Student: The target's only cysteine sits just past a helix, where the antibody's heavy and light chains both reach it. The target is a DUF6894 domain-containing protein from Caulobacter.

Target sequence: MTTFHFDIDSDGAATTEQVDAADAPAAIRQALLLVSEILRDHALCDHTAISLRISVRSQDEQVVWQGSARGLQPVVEDNDVKDPGETRADRPGSNPL

Starting Fv: VH: QVQLVQSGAEVKKPGASVKVSCKGSGYGFTFRDIHWVRQAPGQRLEWIGEIDPSDGETKYNQKFKGRVTLTVDISASTAYMELSSLRSEDTAVYYCARPMYKTDPWRFFIIWGQGTLVTVSS VL: DVVMTQSPLSLPVTPGEPASISCRSSQSLLDSNGYTYLNWYLQKPGQSPQLLIYGASNRFSGVPDRFSGSGSGTDFTLKISRVEAEDVGVYYCMQSLQTPYTFGQGTKVEIK

Predicted starting complex, target first:
Amino acid sequence: MTTFHFDIDSDGAATTEQVDAADAPAAIRQALLLVSEILRDHALCDHTAISLRISVRSQDEQVVWQGSARGLQPVVEDNDVKDPGETRADRPGSNPL
Amino acid sequence: QVQLVQSGAEVKKPGASVKVSCKGSGYGFTFRDIHWVRQAPGQRLEWIGEIDPSDGETKYNQKFKGRVTLTVDISASTAYMELSSLRSEDTAVYYCARPMYKTDPWRFFIIWGQGTLVTVSS
Amino acid sequence: DVVMTQSPLSLPVTPGEPASISCRSSQSLLDSNGYTYLNWYLQKPGQSPQLLIYGASNRFSGVPDRFSGSGSGTDFTLKISRVEAEDVGVYYCMQSLQTPYTFGQGTKVEIK
């Protein structure tokens, strides 16, 4: 078992988790499961917008994996849709969760 | 499916201890706090405390004045609440409950265990 | 400790009629981040509590839209626009602004 660190940023709220796993692939699978659980919890609260980023770091501080999940409400007024990933959703207009 | 399954009903005498278990399944056990709440017959719900399974850090309701100990067994995905020096007024249904992930600012319980009746009688 | 006070404590209702439950806290539940730490639970007979409303006004997933929450600061209301037989049970407000988290006395809703 080796220690990994998950750096999580969910809608601007950041935390770090210490996670033990056999190797990097095992830690990455746990990170994917965590992302899916967070998304499921948000869906249960009927929130349509999310900005989630996660990084997996090894014991030597090397980032071995990164992931993100973003859900944005379409903006149709002054926002062309050619680059929707650049729209920031730090605090979408609904209450969090 | 995400669920919390608790140990069965207990009958105890005053002065004894009880240890209630709460097994979490369907989620990463160390990523969510476990809270404990009780309900005496005909009374309101009462928060007992919380534990972070990742590091064992706890917070307790001071009403219990060190009579309660919250622990986890990560390998078993199980949280425990031990209440010592039992009194008849400790007769209640004891629940474990799980909130959202800790980066969410909202502190409400979305999953509850089925409850464990602890009866304290002489 | 933050004291939570509900009224009424008993609420017999005729099916199809509205119901309203009041909850008052001994201090404001509004945090500096703009969130109000007031939640509503329903405990149906013989069951564990289930979340209905969080953040004073947000319905949890699967909660029918006949349930609505309102209020701010220290005064909160849960409304059921048309009570159904499945709505019977005890309703609790809970504050989660600070530990120990505290609940109201409960409001028993029953069919008359």
């Amino acid at each position: 078992m080796t220690t990994f660190h998950f750096d999580i940023d969910s809608d601007g709220a950041a935390t770090t988790e210490q996670v033990d796993a056999a190797d990097a692939p095992a830690a990455i699978r746990q990170a994917l499961l965590l992302v899916s659980e967070i998304l499921r919890d948000h869906a249960l609260c009927d929130h349509t917008a999310i900005s989630l980023r996660i990084s997996v770091r090894s014991q030597d501080e090397q980032v071995v994996w990164q992931g993100s999940a973003r859900g944005l409400q379409p903006v149709v007024e002054d926002n062309d849709v050619k680059d929707p990933g650049e729209t920031r959703a730090d605090r979408p207009g609904s209450n969090p969760l | 499916q995400v669920q919390l399954v608790q140990s069965g009903a207990e009958v105890k005498k005053p002065g004894a201890s009880v240890k209630v278990s709460c097994k979490g399944s369907g989620y990463g056990f160390t990523f969510r706090d476990i809270h404990w709440v009780r309900q005496a017959p005909g009374q309101r719900l009462e928060w007992i405390g919380e534990i972070d399974p990742s590091d064992g850090e706890t917070k307790y309701n001071q009403k219990f004045k060190g009579r309660v100990t919250l622990t986890v067994d990560i390998s078993a995905s199980t949280a425990y609440m031990e209440l010592s020096s039992l009194r008849s007024e400790d007769t209640a249904v004891y629940y474990c409950a799980r909130p959202m992930y800790k980066t969410d600012p909202w502190r409400f319980f979305i999953i509850w265990g089925q409850g464990t009746l602890v009866t304290v009688s002489s | 400790d933050v004291v939570m006070t509900q009224s009424p404590l008993s609420l017999p209702v005729t099916p199809g009629e509205p119901a309203s439950i009041s909850c008052r806290s001994s201090q404001s539940l509004l945090d500096s981040n703009g969130y109000t730490y007031l939640n509503w639970y329903l405990q149906k007979p013989g069951q564990s509590p289930q979340l209905l409303i969080y953040g004073a006004s947000n319905r949890f997933s699967g909660v029918p839209d006949r349930f609505s929450g309102s209020g701010s600061g220290t005064d909160f209301t849960l409304k059921i626009s048309r009570v159904e037989a499945e709505d019977v049970g005890v309703y609790y407000c809970m504050q989660s602004l600070q530990t120990p988290y505290t609940f109201g006395q409960g409001t028993k809703v029953e069919i008359k």

Tutor: From that cysteine, the site runs along the helix and onto neighbouring strands. All structures and binding effects here are computed, not measured. Numbering is sequential along each chain, and antibody residues are marked heavy or light.

Student: What does heavy Gly28→Thr do in CDR-H1?

Tutor: It is predicted to boost binding greatly and is carried forward. Glycine offers only a backbone hydrogen bond to Glu37 on the target helix. Threonine keeps that and adds one from its hydroxyl, which probably explains the gain. Meanwhile, heavy Arg32 trades its salt bridge with target Glu37 for a bond to that residue's backbone, and heavy Met100 and Asp104 lose touch with target His42.

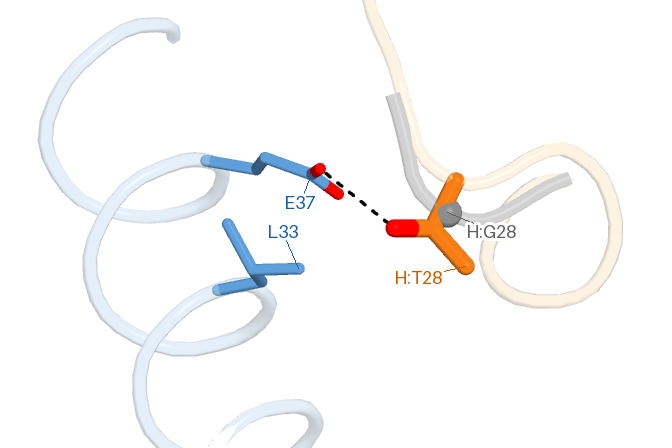
Heavy Gly28→Thr beside target Leu33 and Glu37, with the old side chain gray, the new one orange and target residues blue. Dashes in these pictures mark polar contacts in a single prediction; the description keeps to bonds found in a majority of the models.

Student: And heavy Arg32→Phe/Trp106→Tyr?

Tutor: The pair is superior by the score and becomes the best design so far. Arginine's salt bridge to target Asp41 and its bond to the Glu37 backbone give way to a ring lying against Glu37. In CDR-H3, the tryptophan only grazes target His47, and the tyrosine has no lasting contact. The pose also shifts, so neither mutation can take sole credit.

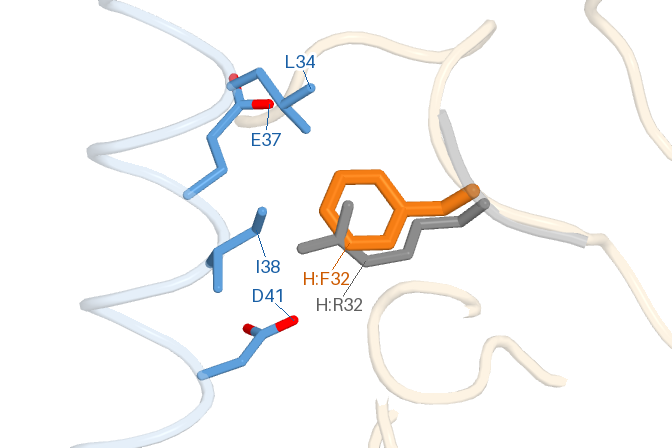
Heavy Arg32→Phe with target Leu34, Glu37, Ile38 and Asp41.

Student: How does heavy Thr30→Gln/Asp104→Tyr fare?

Tutor: It is predicted to stabilize the complex, and both mutations stay. Neither old residue holds a steady contact. Now the glutamine brushes target Val19 and Gln30, and the CDR-H3 tyrosine rests against target His42. As the pose shifts, heavy Phe31 gains contact with target Glu17, and heavy Phe32 with target Leu34. The added packing plausibly helps, though the two mutations' shares are unknown.

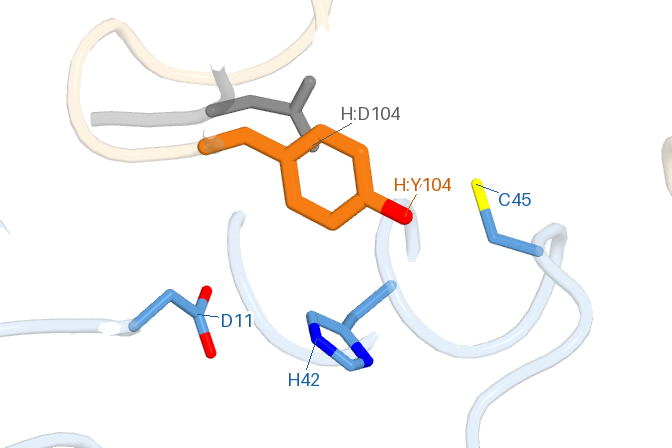
Heavy Asp104→Tyr near target Asp11, His42 and Cys45.

Student: What about adding a hydroxyl with heavy Phe32→Tyr?

Tutor: Predicted binding is about the same, so phenylalanine stays. Tyrosine still lies against target Glu37 and also hydrogen-bonds to it, but loses target Leu34. The polar gain may offset the hydrophobic loss.

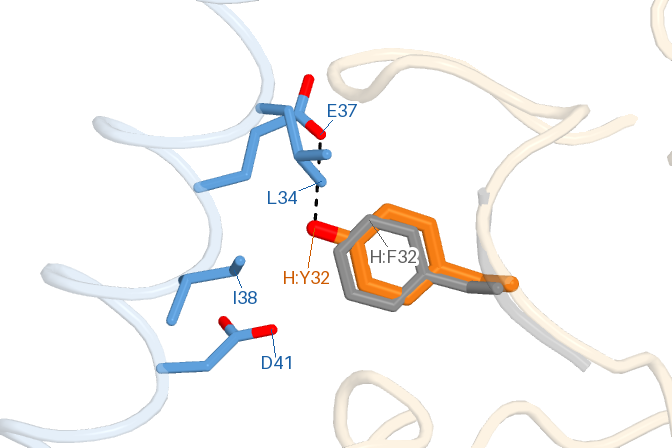
Heavy Phe32→Tyr beside target Leu34 and Glu37.

Student: What comes of heavy Phe31→Leu/Thr103→Ile?

Tutor: This variant is predicted to bind more weakly and is dropped. Leucine keeps target Glu17 and Leu34 but misses Phe6 and Val19, which the larger ring reaches. Isoleucine retains threonine's contacts with target Ser10, Ala13 and Thr15 and adds Ala14, while heavy Tyr104 leaves target His42. Lost aromatic packing is a likely cause, but this step isolates neither mutation.

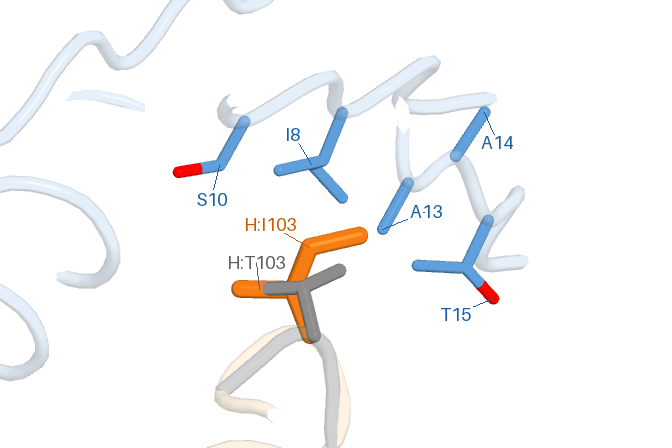
Heavy Thr103→Ile among target Ser10, Ala13, Ala14 and Thr15.

Student: And heavy Gly26→Pro, in CDR-H1?

Tutor: It is level by the score, and glycine remains. Glycine's backbone hydrogen bond to target Arg40 dwindles to a glancing touch with proline, suggesting that this bond is dispensable.

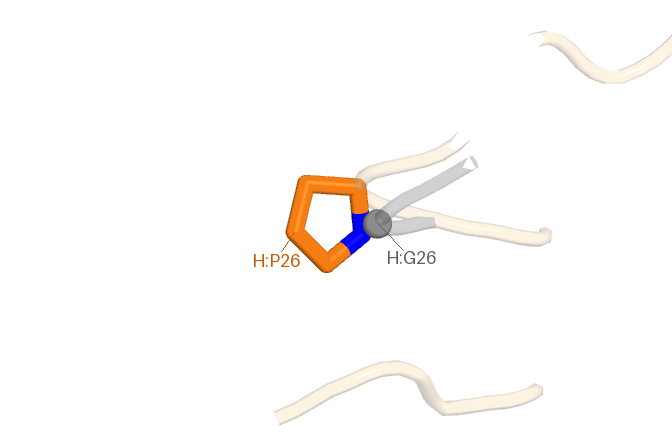
Heavy Gly26→Pro, with no target residue near enough to be drawn.

Student: What does light Asn58→Asp do in CDR-L2?

Tutor: It leaves predicted binding essentially unchanged and is not kept. Asparagine has no stable partner, and aspartate only skims target Pro92, so the new charge seems to have little to act on.

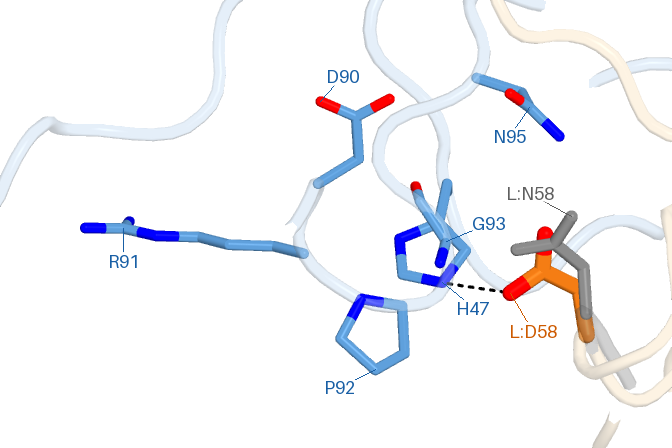
Light Asn58→Asp near target His47, Arg91, Pro92 and Asn95.

Student: How about heavy Tyr27→Arg/Lys102→Tyr?

Tutor: That is predicted to diminish binding sharply, so neither is adopted. Heavy Lys102 lies against target Thr15 and forms a salt bridge with Glu17, whereas the uncharged tyrosine merely brushes Ser10. Heavy position 27 leaves target Glu37 for Leu33 and a backbone hydrogen bond to target Gln30.

The pose shifts too. Heavy Val2 and Thr28 gain packing on the helix, but heavy Gly26 and Thr28 lose their backbone bonds, and heavy Tyr101 loses target Thr15. The missing salt bridge may be one cause among several.

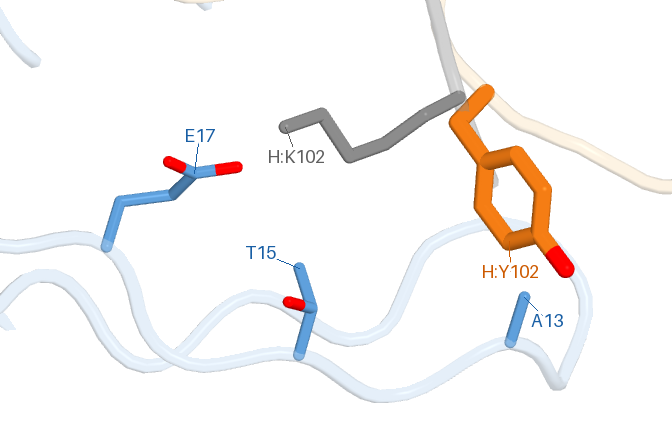
Heavy Lys102→Tyr with target Ala13, Thr15 and Glu17.

Student: What happens with heavy Phe32→Arg/Thr103→Glu?

Tutor: It is inferior by the score to the best design so far and is set aside. Arginine regains its salt bridge to target Asp41 and its bond to the Glu37 backbone, at the cost of the ring's packing against Leu34 and Glu37. Glutamate hydrogen-bonds to target Ser10 and His42 but gives up threonine's contacts with Ala13 and Thr15. Charged groups must shed water to bind, so these polar bonds may not repay the lost packing.

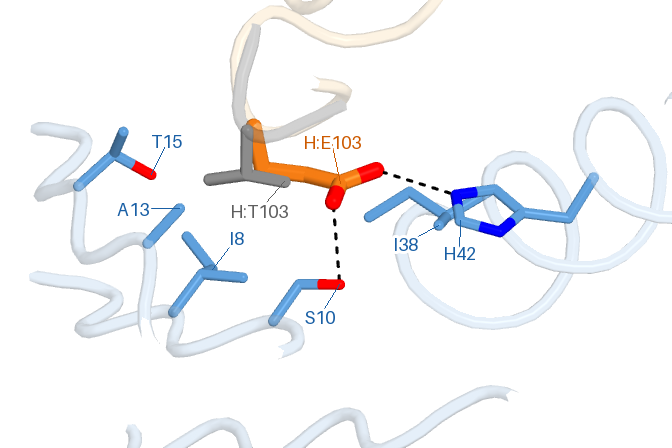
Heavy Thr103→Glu among target Ser10, Ala13, Thr15 and His42.

Student: And heavy Phe31→Leu/Tyr101→Ile?

Tutor: The pair is predicted to destabilize the complex severely and is discarded. Leucine again misses target Phe6 and Val19. Heavy Tyr101 spans strands and helix, touching target Ile8, Thr15, Glu17, Leu34 and Ile38 and hydrogen-bonding to Glu17, while isoleucine reaches only Ile38. Heavy Asp52 also ends up near the like charge of target Glu17. The drop exceeds that of the other step with heavy Leu31, which points to the tyrosine without proving its role.

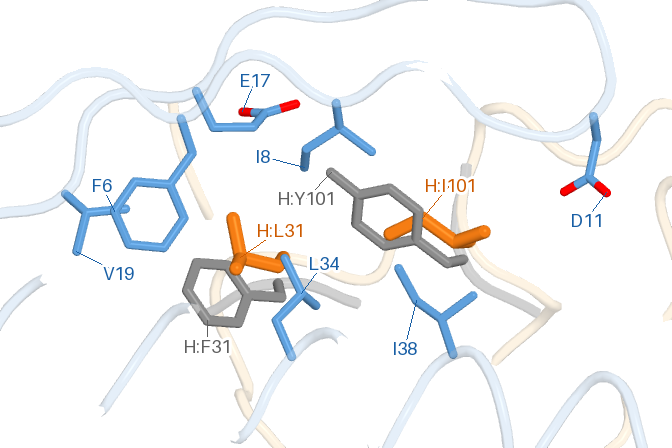
Heavy Phe31→Leu/Tyr101→Ile with target Phe6, Ile8, Glu17, Val19, Leu34 and Ile38.

Student: What is the effect of heavy Thr28→Glu/Ser54→Phe?

Tutor: The variant is predicted to bind more weakly and goes no further. Glutamate leans on target Leu33 and loses threonine's hydrogen bonds to Glu37, whose carboxylate suits a donor better than another acid. In CDR-H2, serine's faint touch on target Glu17 becomes phenylalanine packing against Gln18. The lost bonds are the likelier cause, though the two mutations come together.

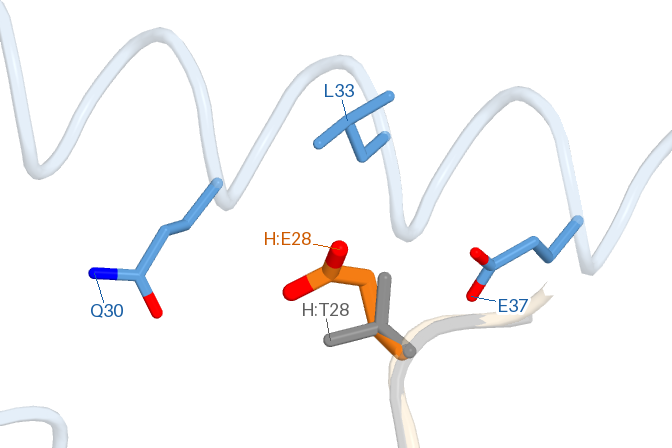
Heavy Thr28→Glu beside target Gln30, Leu33 and Glu37.

Student: What about heavy Tyr27→Ile?

Tutor: It roughly ties the best design so far by the score, so tyrosine stays. Packing moves from target Glu37 to target Gln30 and Leu33. Heavy Gly26 and Thr28 lose their backbone bonds, but heavy Thr28 picks up target Leu33, and target Glu37 gains contact with heavy Val2 and a salt bridge from heavy Arg98. These exchanges appear to balance.

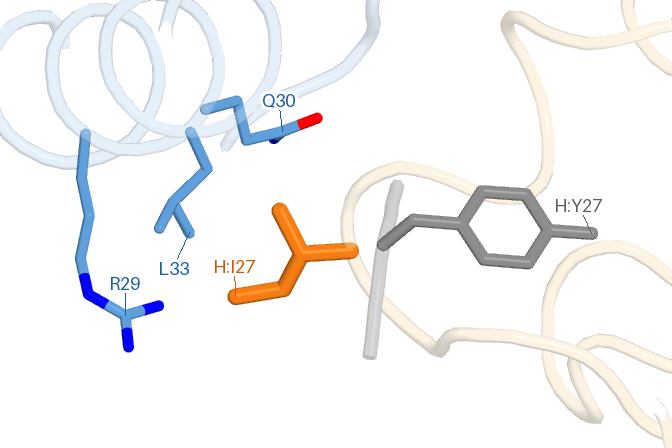
Heavy Tyr27→Ile near target Arg29, Gln30 and Leu33, with the old binder laid onto the new pose.

Student: And heavy Gln30→Leu/light Arg59→Lys?

Tutor: Predicted binding hardly moves, and neither is retained. The glutamine's faint contacts with target Val19 and Gln30 vanish with leucine. In CDR-L2, arginine grazes target Asp46 and Asn95, and lysine only Asp46. Both positions look peripheral.

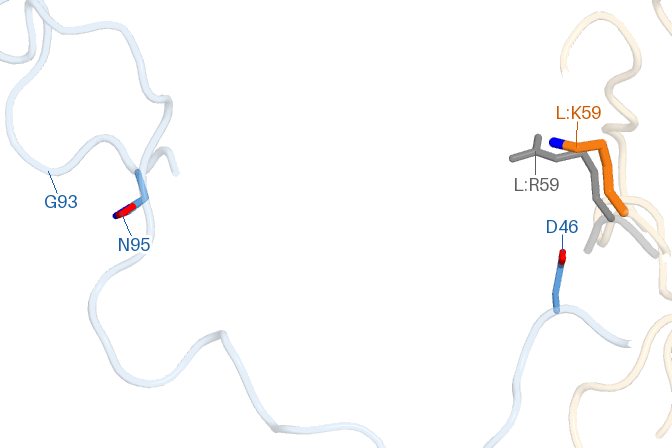
Light Arg59→Lys near target Asp46, Gly93 and Asn95.

Student: How does heavy Phe32→Lys/Lys102→Phe turn out?

Tutor: It is far inferior by the score and is dropped. Lysine at heavy 32 finds no steady partner where the ring meets target Leu34 and Glu37. Phenylalanine at heavy 102 touches target Ile8 and Thr15 but cannot form the salt bridge to Glu17. In the shifted pose, heavy Tyr101 abandons target Thr15 and Glu17 and picks up Asp41, while heavy Gln30 bonds to the backbone of target Gln18. Both the lost helix packing and the lost grip on Glu17 may contribute.

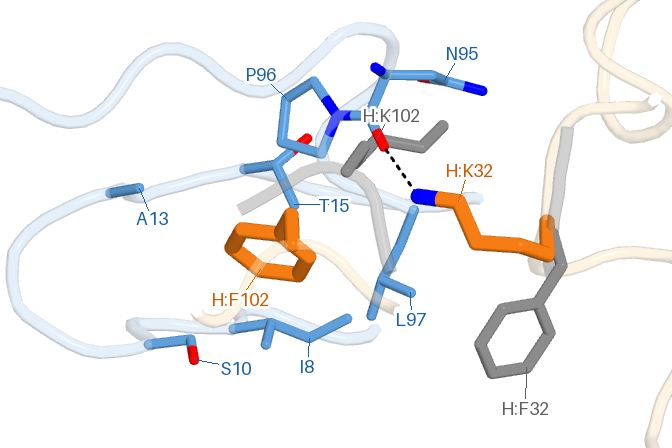
Heavy Phe32→Lys/Lys102→Phe with target Ile8, Ser10, Ala13 and Thr15, the old binder laid onto the new pose.

Student: What does heavy Lys102→Arg do?

Tutor: Predicted binding is much the same, and lysine stays. Arginine preserves both the contact with target Thr15 and the salt bridge to Glu17. That fits a preference for positive charge here, although both aromatic replacements come paired with another mutation.

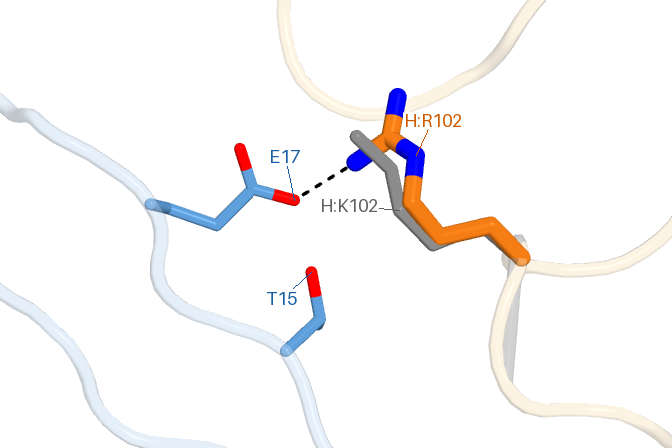
Heavy Lys102→Arg beside target Thr15 and Glu17.

Student: Which design ranks best overall?

Tutor: The one from the third step, carrying heavy Gly28→Thr/Thr30→Gln/Arg32→Phe/Asp104→Tyr/Trp106→Tyr. It is predicted to bind far more tightly than the start, and its interface is modelled with confidence.

Its sequence: VH: QVQLVQSGAEVKKPGASVKVSCKGSGYTFQFFDIHWVRQAPGQRLEWIGEIDPSDGETKYNQKFKGRVTLTVDISASTAYMELSSLRSEDTAVYYCARPMYKTYPYRFFIIWGQGTLVTVSS VL: DVVMTQSPLSLPVTPGEPASISCRSSQSLLDSNGYTYLNWYLQKPGQSPQLLIYGASNRFSGVPDRFSGSGSGTDFTLKISRVEAEDVGVYYCMQSLQTPYTFGQGTKVEIK

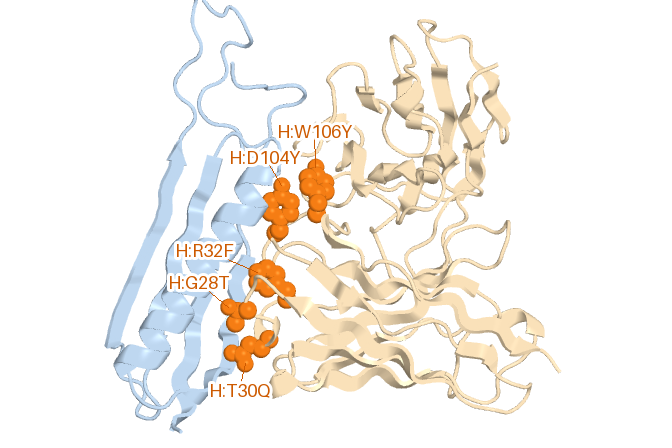
The whole final complex, with the target pale blue, the binder pale orange and side chains that differ from the start as orange spheres.

Student: So what does this target want from a binder?

Tutor: The predictions favor aromatic rings at heavy 31 and 101, bridging the hydrophobic surface of the target's strands and helix. They favor a small hydrogen-bond donor, threonine, at heavy 28 for target Glu37, and lysine or arginine at heavy 102 for target Glu17. Phenylalanine or tyrosine suits heavy 32. With less certainty, threonine suits heavy 103 against the strands, and tyrosine suits heavy 104 against target His42.

Around the cysteine, heavy Arg98, Met100 and Ile110 meet target Asp41, while light Tyr54, Phe60 and Ser61 cover target Leu44 to Asp46, though no step varies them. Heavy 26, 27 and 30 and light 58 and 59 tolerate the changes tried.

Judging from paired mutations, the predictions disfavor shrinking the rings at heavy 31 and 101, placing an acid at heavy 28 or 103, putting a positive charge at heavy 32, and removing the one at heavy 102.